The starting design was a 71-residue minibinder directed at a ribosomal L7Ae/L30e/S12e/Gadd45 family protein from Sporomusaceae. Nothing was measured in the laboratory: every structure and every effect was a computational prediction.

Target sequence: MKPDAFKVSRKVVGIKQVSKAVERGEAVTVFVAADAEPRLVQGLLALLEKHNVPLDESATMQELGRACGIEVGASAVALLRDM

Starting binder sequence: SEEDEGFSPVARIIKKDFIRRARKVVGDDEAKLRKFDRSFRLAYKYNVDGDDEEVLREFFDRVFEQVLKKL

This is the structural model for those sequences.
Amino acid sequence: MKPDAFKVSRKVVGIKQVSKAVERGEAVTVFVAADAEPRLVQGLLALLEKHNVPLDESATMQELGRACGIEVGASAVALLRDM
Amino acid sequence: SEEDEGFSPVARIIKKDFIRRARKVVGDDEAKLRKFDRSFRLAYKYNVDGDDEEVLREFFDRVFEQVLKKL
């Protein structure tokens, strides 16, 4: 995880919200949890490849959830561009 | 909005099944039942996109076990 960018960027959390941001061209970087269920994230991973969005898979679901201040794990987080 | 937090019809049925399962384990302890319910709602919100019943049931089963361990 790249802590400095994560701290200062606007972000969305969750597979649905991240997918929407990628489709809209709003995502600068996407984090997908290393321990996420493959069947739940496979669509997002394909979308990231299609849109050439940088992907970071170094964090766990627990780490992503904690970093976003939620009480459950999160499979995906997108950092948003300023537009 | 409801799309960001709403359960699909399939997911709603499955969650009801898992709340029924939780009640069999913790009885009428409403505080523990609310913990299961909140965990199911939040975990679904942040980790699920789709209506595959098998995937959803395996997902809810994992959440169920995680909550049970923390009781």
């Amino acid at each position: 995880m790249k802590p400095d960018a994560f701290k200062v960027s606007r972000k969305v959390v969750g597979i649905k919200q991240v997918s929407k941001a990628v489709e809209r061209g709003e995502a600068v970087t996407v984090f997908v949890a290393a321990d996420a269920e493959p069947r739940l994230v496979q669509g997002l991973l394909a979308l990231l490849e299609k849109h050439n969005v940088p992907l970071d898979e170094s964090a766990t679901m627990q780490e992503l959830g904690r970093a976003c201040g939620i009480e459950v794990g999160a499979s995906a987080v997108a950092l948003l561009r300023d537009m | 909005s409801e799309e960001d937090e709403g359960f699909s019809p399939v997911a709603r049925i499955i969650k009801k099944d898992f709340i029924r399962r939780a009640r069999k384990v913790v009885g009428d302890d409403e505080a523990k039942l609310r913990k299961f319910d909140r965990s199911f709602r939040l975990a679904y919100k942040y980790n699920v996109d789709g209506d595959d019943e098998e995937v959803l049931r395996e997902f809810f089963d994992r959440v169920f076990e995680q909550v049970l361990k923390k009781l």

The binder engaged the target through helices 2 and 3 and the loop between them. On helix 2, R38 formed a salt bridge with target E71, L42 lay against target E71 and V72, and Y46 covered target V13, G14, I70 and V72. Binder N47 hydrogen-bonded to the target backbone at G73 and S75, and to the S75 side chain. In the loop, V48 met target L40 and D49 rested on target I15 and K16. On helix 3, V55 sat against target R39 and L40, while E58 and R62 formed salt bridges with target R39 and E37, respectively.

Each round mutated the binder that ranked best at that point, termed the reference.

## Round 1: D49G/F59L

Engineered into the starting design, D49G/F59L was predicted to loosen binding. Loop residue D49 had leaned on target I15 and K16, and F59 on helix 3 had grazed target L40. Glycine removed a side chain and probably made the loop more flexible, while leucine offered less reach. The variant could not be placed reliably on the target, and the two effects were not separable.

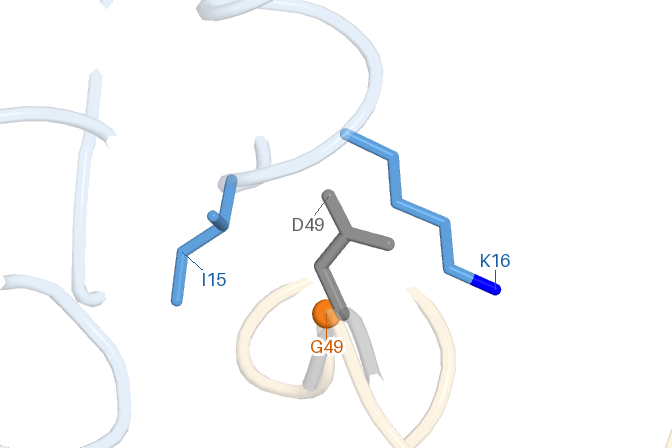
D49G beside target I15 and K16, with the old side chain in gray, the new residue in orange and target residues in blue. Only one of the repeated predictions is pictured each time, with dashes for its possible hydrogen bonds; a bond that most other predictions lack is treated as absent in the text.

## Round 2: I13L/Y46D

The modelled grip of I13L/Y46D on the target loosened sharply. I13, on binder helix 1, had made no consistent target contact, whereas Y46 had covered the largely nonpolar patch of target V13, G14, I70 and V72. No dependable complex emerged. Placing a short, charged aspartate on that patch was the likelier cause, although I13L may have contributed.

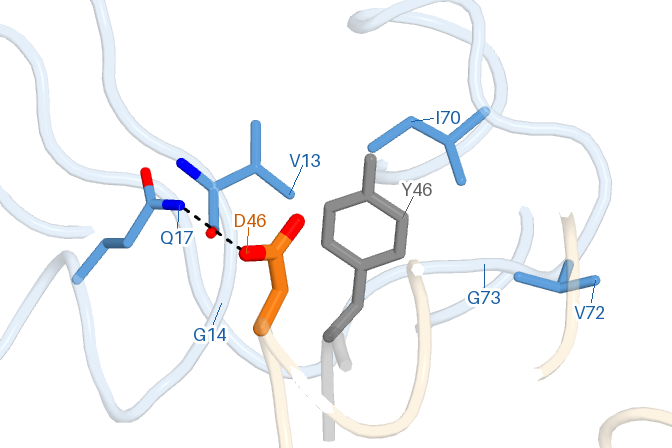
Y46D with target V13, G14, I70 and V72.

## Round 3: L42F

With L42F, the binder ranked below the reference in predicted binding. Leucine had fitted against target loop residues E71 and V72, but phenylalanine only brushed V72. Neighbouring binder residue A43 gained contact with V72, without making up the loss. The larger, rigid ring apparently suited this loop less well than leucine.

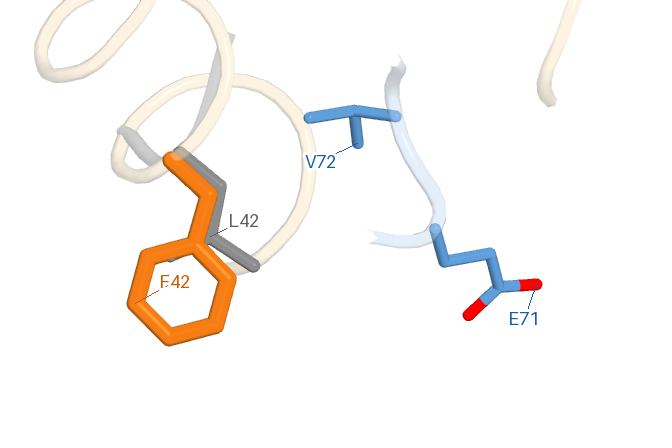
L42F next to target E71 and V72.

## Round 4: L42F/E58Q

Variant L42F/E58Q was computationally annotated as affinity-lowering. Besides replacing the leucine at target E71 and V72, it removed the charge with which E58, on helix 3, had paired with target R39. Its binding geometry was uncertain. Since L42F was already unfavorable alone, any separate cost of E58Q remained unknown.

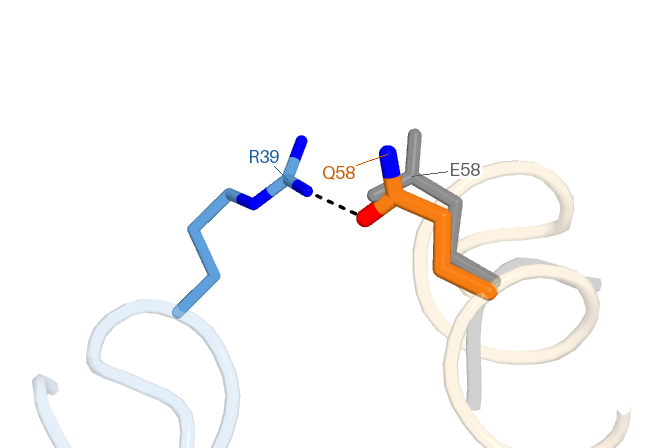
E58Q opposite target R39.

## Round 5: V48K/R62E

Bearing V48K/R62E, the binder was predicted to bind less strongly. V48 had made nonpolar contact with target L40, and R62 had paired with target E37 while lying near the like-charged target R39. Glutamate might have relieved that repulsion, but would have faced another at E37, and lysine brought a charge toward L40. Without a reliable bound structure, either mutation could have been responsible.

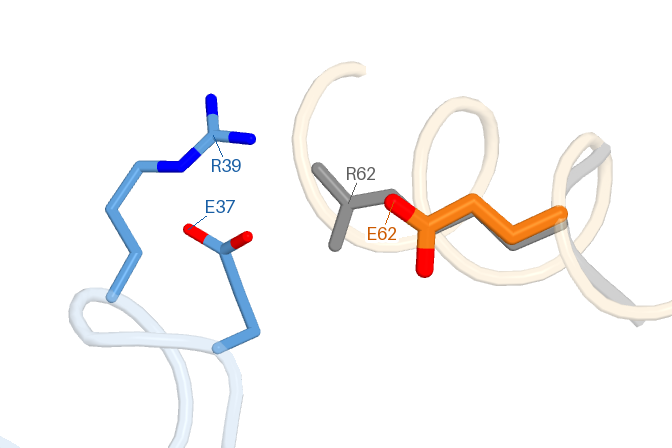
R62E near target E37 and R39, with the variant superimposed on the reference pose.

## Round 6: Y46I/N47T

The Y46I/N47T variant was expected to bind far less tightly than the reference. These adjacent helix 2 positions had supplied the ring over target V13, G14, I70 and V72 and the hydrogen bonds to target G73 and S75. No clear binding mode remained. Both replacements were β-branched, a shape that helices tend to disfavor, and both probably lacked the reach of the originals.

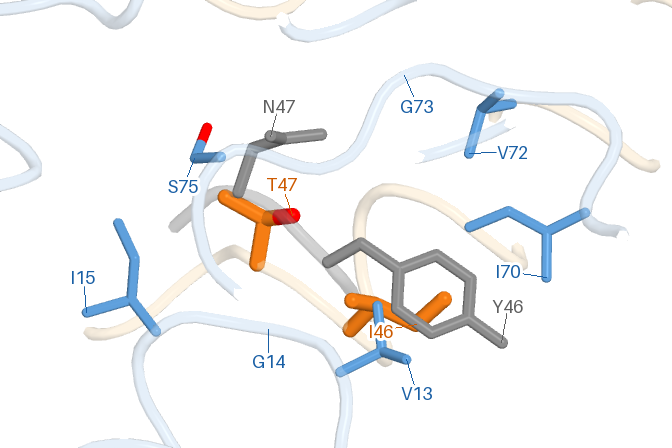
Y46I/N47T among target V13, G14, I15, I70, V72, G73 and S75.

## Round 7: Y46F/V55Y

Introduced into the reference, Y46F/V55Y greatly loosened predicted binding. Binder position 46 kept the ring that had lain on the patch around target V13 but lost its hydroxyl. On helix 3, a bulky tyrosine replaced the valine beside target R39 and L40. The complex was poorly defined, and this round alone could not distinguish the missing hydroxyl from crowding.

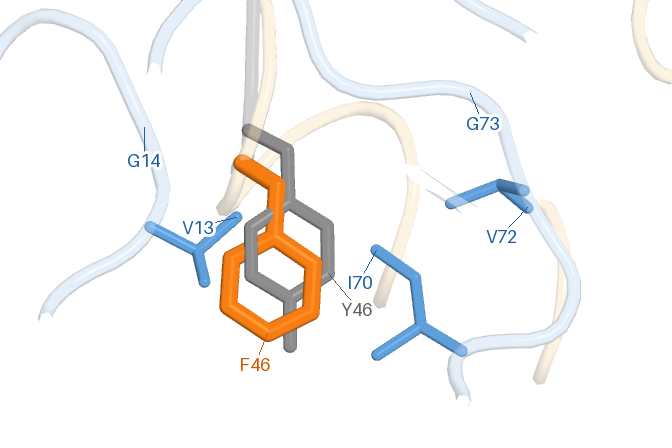
Y46F with target V13, G14, I70, V72 and G73.

## Round 8: F59D

The computed grip of the F59D variant weakened greatly. F59 had only skimmed target L40, so the original contact did little to explain so large an effect, and no trustworthy new arrangement was found. Aspartate may have put a charge in nonpolar surroundings or disturbed the packing of binder helix 3.

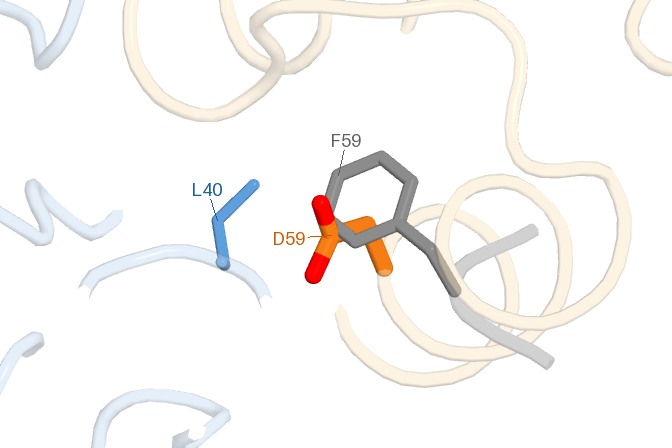
F59D beside target L40.

## Round 9: V55E

With V55E, the binder fell far below the reference in predicted binding. Valine had nestled against target R39 and L40, and the glutamate variant had no well-defined placement. Although the arginine offered an opposite charge, the site appeared to depend on compact nonpolar contact, presumably with L40 and the aliphatic part of R39.

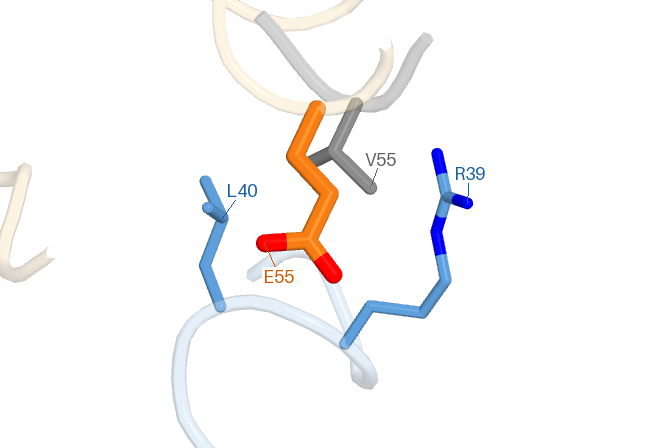
V55E facing target R39 and L40.

## Round 10: V55Y

Variant V55Y was predicted to be strongly affinity-lowering. The valine's fit against target R39 and L40 again gave way to an uncertain complex, plausibly because tyrosine was too large for the space. This mutation was enough to account for a large loss like that in round 7, leaving the effect of Y46F unresolved.

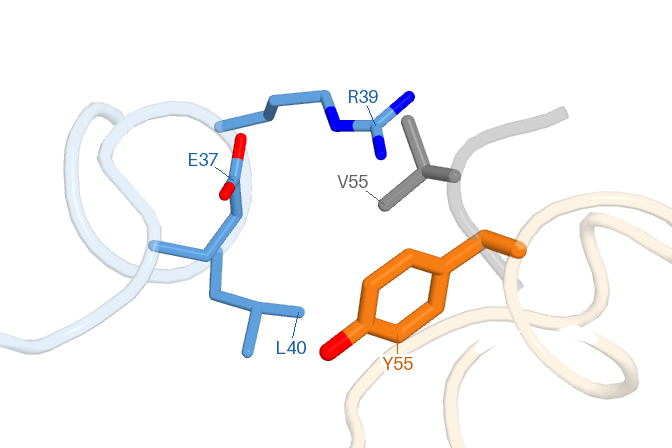
V55Y with target E37, R39 and L40.

## Round 11: D4T

Bearing D4T, the binder bound with about the same modelled strength. Neither aspartate nor threonine at this N-terminal loop position made lasting contact with the target. The salt bridge between binder R62 and target E37 disappeared, which suggested that it was not essential. The starting design remained the reference.

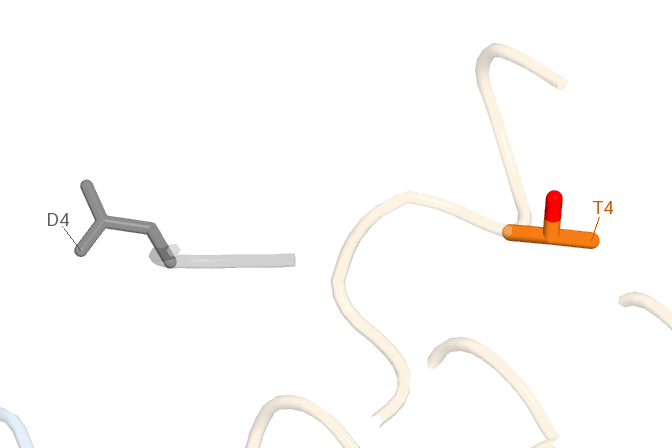
D4T, with the earlier binder superimposed on the new pose and no target residue near enough to draw.

## Round 12: N47Y/V55R

The N47Y/V55R variant was expected to hold the target much less tightly than the reference. Tyrosine removed the amide that had hydrogen-bonded to target G73 and S75, and arginine put a long, positive side chain where valine had met target R39 and L40. No reliable complex was obtained. Lost hydrogen bonds, crowding and repulsion from R39 were all plausible causes.

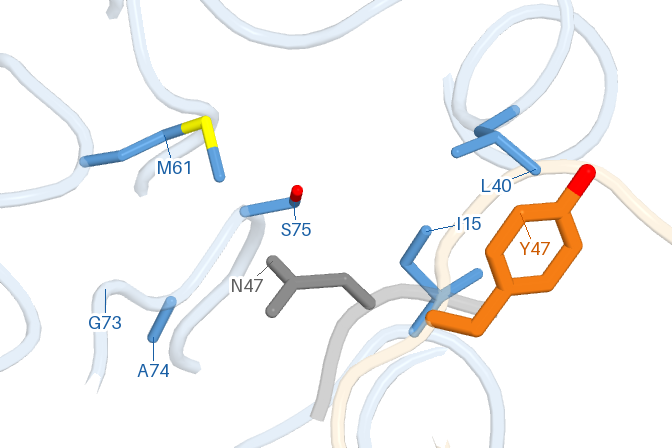
N47Y among target I15, L40, M61, G73, A74 and S75, with the variant superimposed on the reference pose.

## Round 13: L42F/D49E

Engineered into the reference, L42F/D49E loosened binding in the prediction. Binder F42 lay against target V72 but not E71, and binder E49 kept target K16 but not I15. Elsewhere on the binder, A43 gained contact with V72 while Y46 lost target G14. The longer acid may have fitted less closely, but L42F alone could have explained the decline.

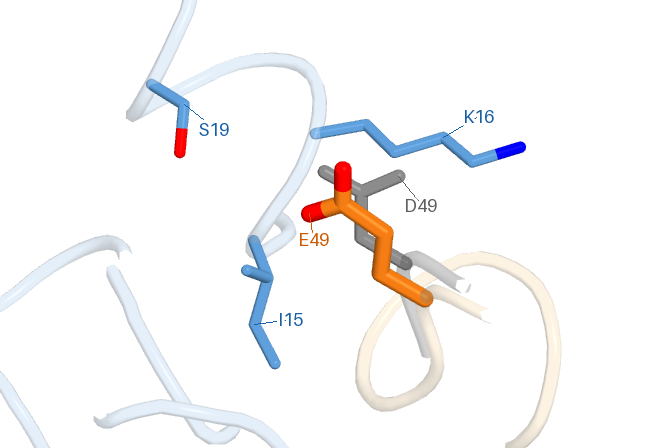
D49E beside target I15, K16 and S19.

## Round 14: V48E

The predicted grip of the V48E variant loosened. The loop valine had rested on target L40, and with glutamate the binder's position became uncertain. Together with the lysine-bearing variant of round 5, this was consistent with a preference for an uncharged, nonpolar partner beside L40.

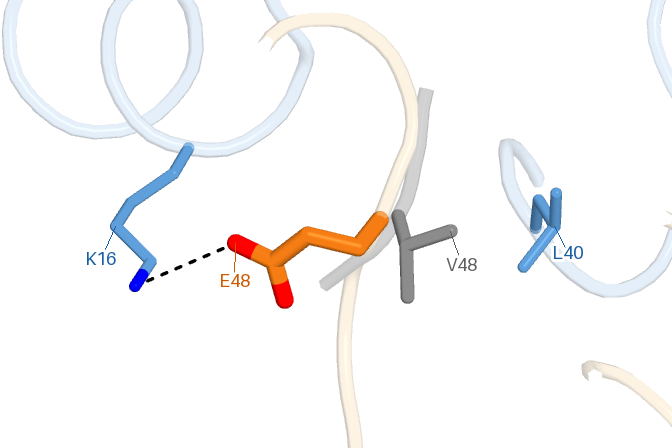
V48E with target K16 and L40.

## Round 15: L42R/N47Y

With L42R/N47Y, the binder ranked far below the reference in computed binding. Helix 2 gave up both the leucine at target E71 and V72 and the asparagine bonded to target G73 and S75, and no convincing bound arrangement resulted. As in round 12, tyrosine may have been too bulky for the asparagine site, although N47Y was not isolated in either case.

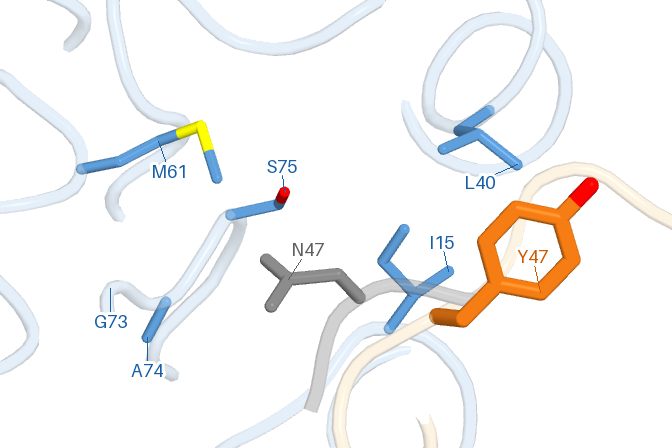
N47Y near target G73, A74 and S75, with the variant overlaid on the reference pose.

## Round 16: L42N/F59Y

Variant L42N/F59Y was predicted to be affinity-enhancing and became the reference. On helix 3, Y59 settled against target L40, which phenylalanine had scarcely reached. On helix 2, N42 made only glancing contact with target V72, while binder A43 came to rest against it. The A43 contact had also appeared with the unfavorable L42F, so fuller coverage of L40 was a more plausible explanation, but neither mutation was tested alone.

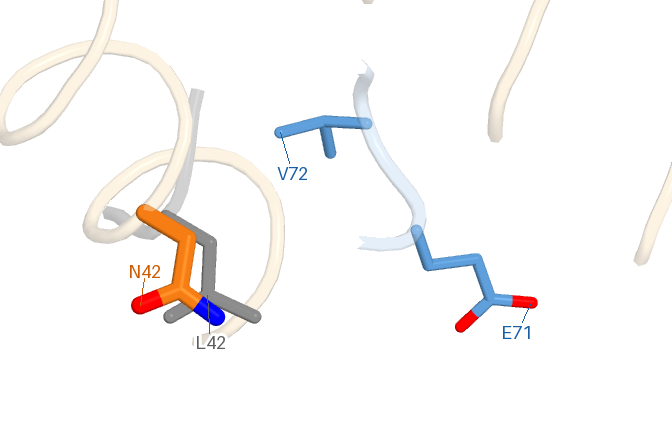
L42N next to target E71 and V72.

## Round 17: N42E

Bearing N42E, with Y59 retained, the binder was predicted to bind more strongly than the new reference and replaced it. Where asparagine had merely brushed target V72, glutamate lay along target I70 and V72 and hydrogen-bonded to the backbone of E71 and V72. Its extra length probably let the carboxylate reach the loop's backbone NH groups, which would explain why an acid was favored beside the acidic target E71.

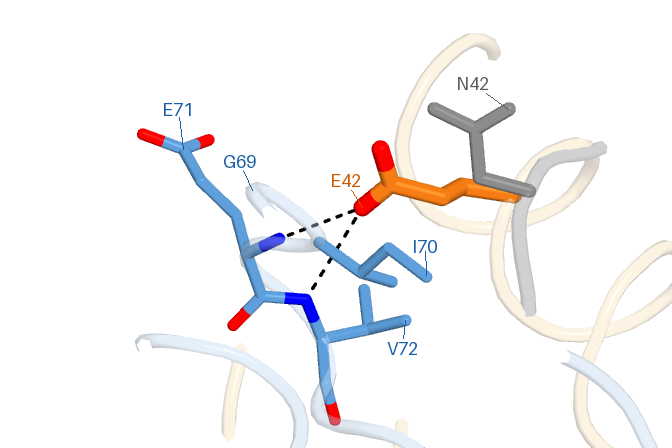
N42E with target G69, I70, E71 and V72.

## The resulting design

The best design carried L42E/F59Y relative to the start. It ranked far above the starting design in predicted binding, and its interface was modelled with confidence.

Final binder sequence: SEEDEGFSPVARIIKKDFIRRARKVVGDDEAKLRKFDRSFREAYKYNVDGDDEEVLREYFDRVFEQVLKKL

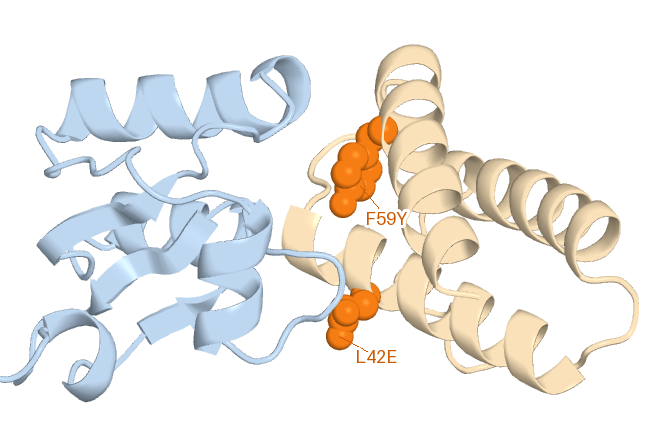
The final complex, with the target in pale blue, the binder in pale orange and the side chains changed by L42E/F59Y as orange spheres.

Along the target stretch from I70 to S75, the predictions favored a binder helix that combined close packing with hydrogen bonds to the target backbone. Glutamate was the preferred residue at binder position 42, with A43 against target V72 and the compact amide of N47 bonded to target G73 and S75. Binder Y46 supplied an aromatic face for target V13, G14 and I70, and its backbone bonded to that of target I15. Every variant altered at position 46 or 47 fared much worse, although each carried a second mutation.

Around target L40, the predictions favored a small nonpolar valine at binder position 55, valine over glutamate at 48, and an aromatic ring at 59, with tyrosine in the best design. That design also kept D49 against target I15 and K16, and the salt bridges from E58 and R62 to target R39 and E37, whose individual value was less certain. The clearest changes to avoid were acids at binder positions 48, 55 and 59, tyrosine at 55 and phenylalanine at 42.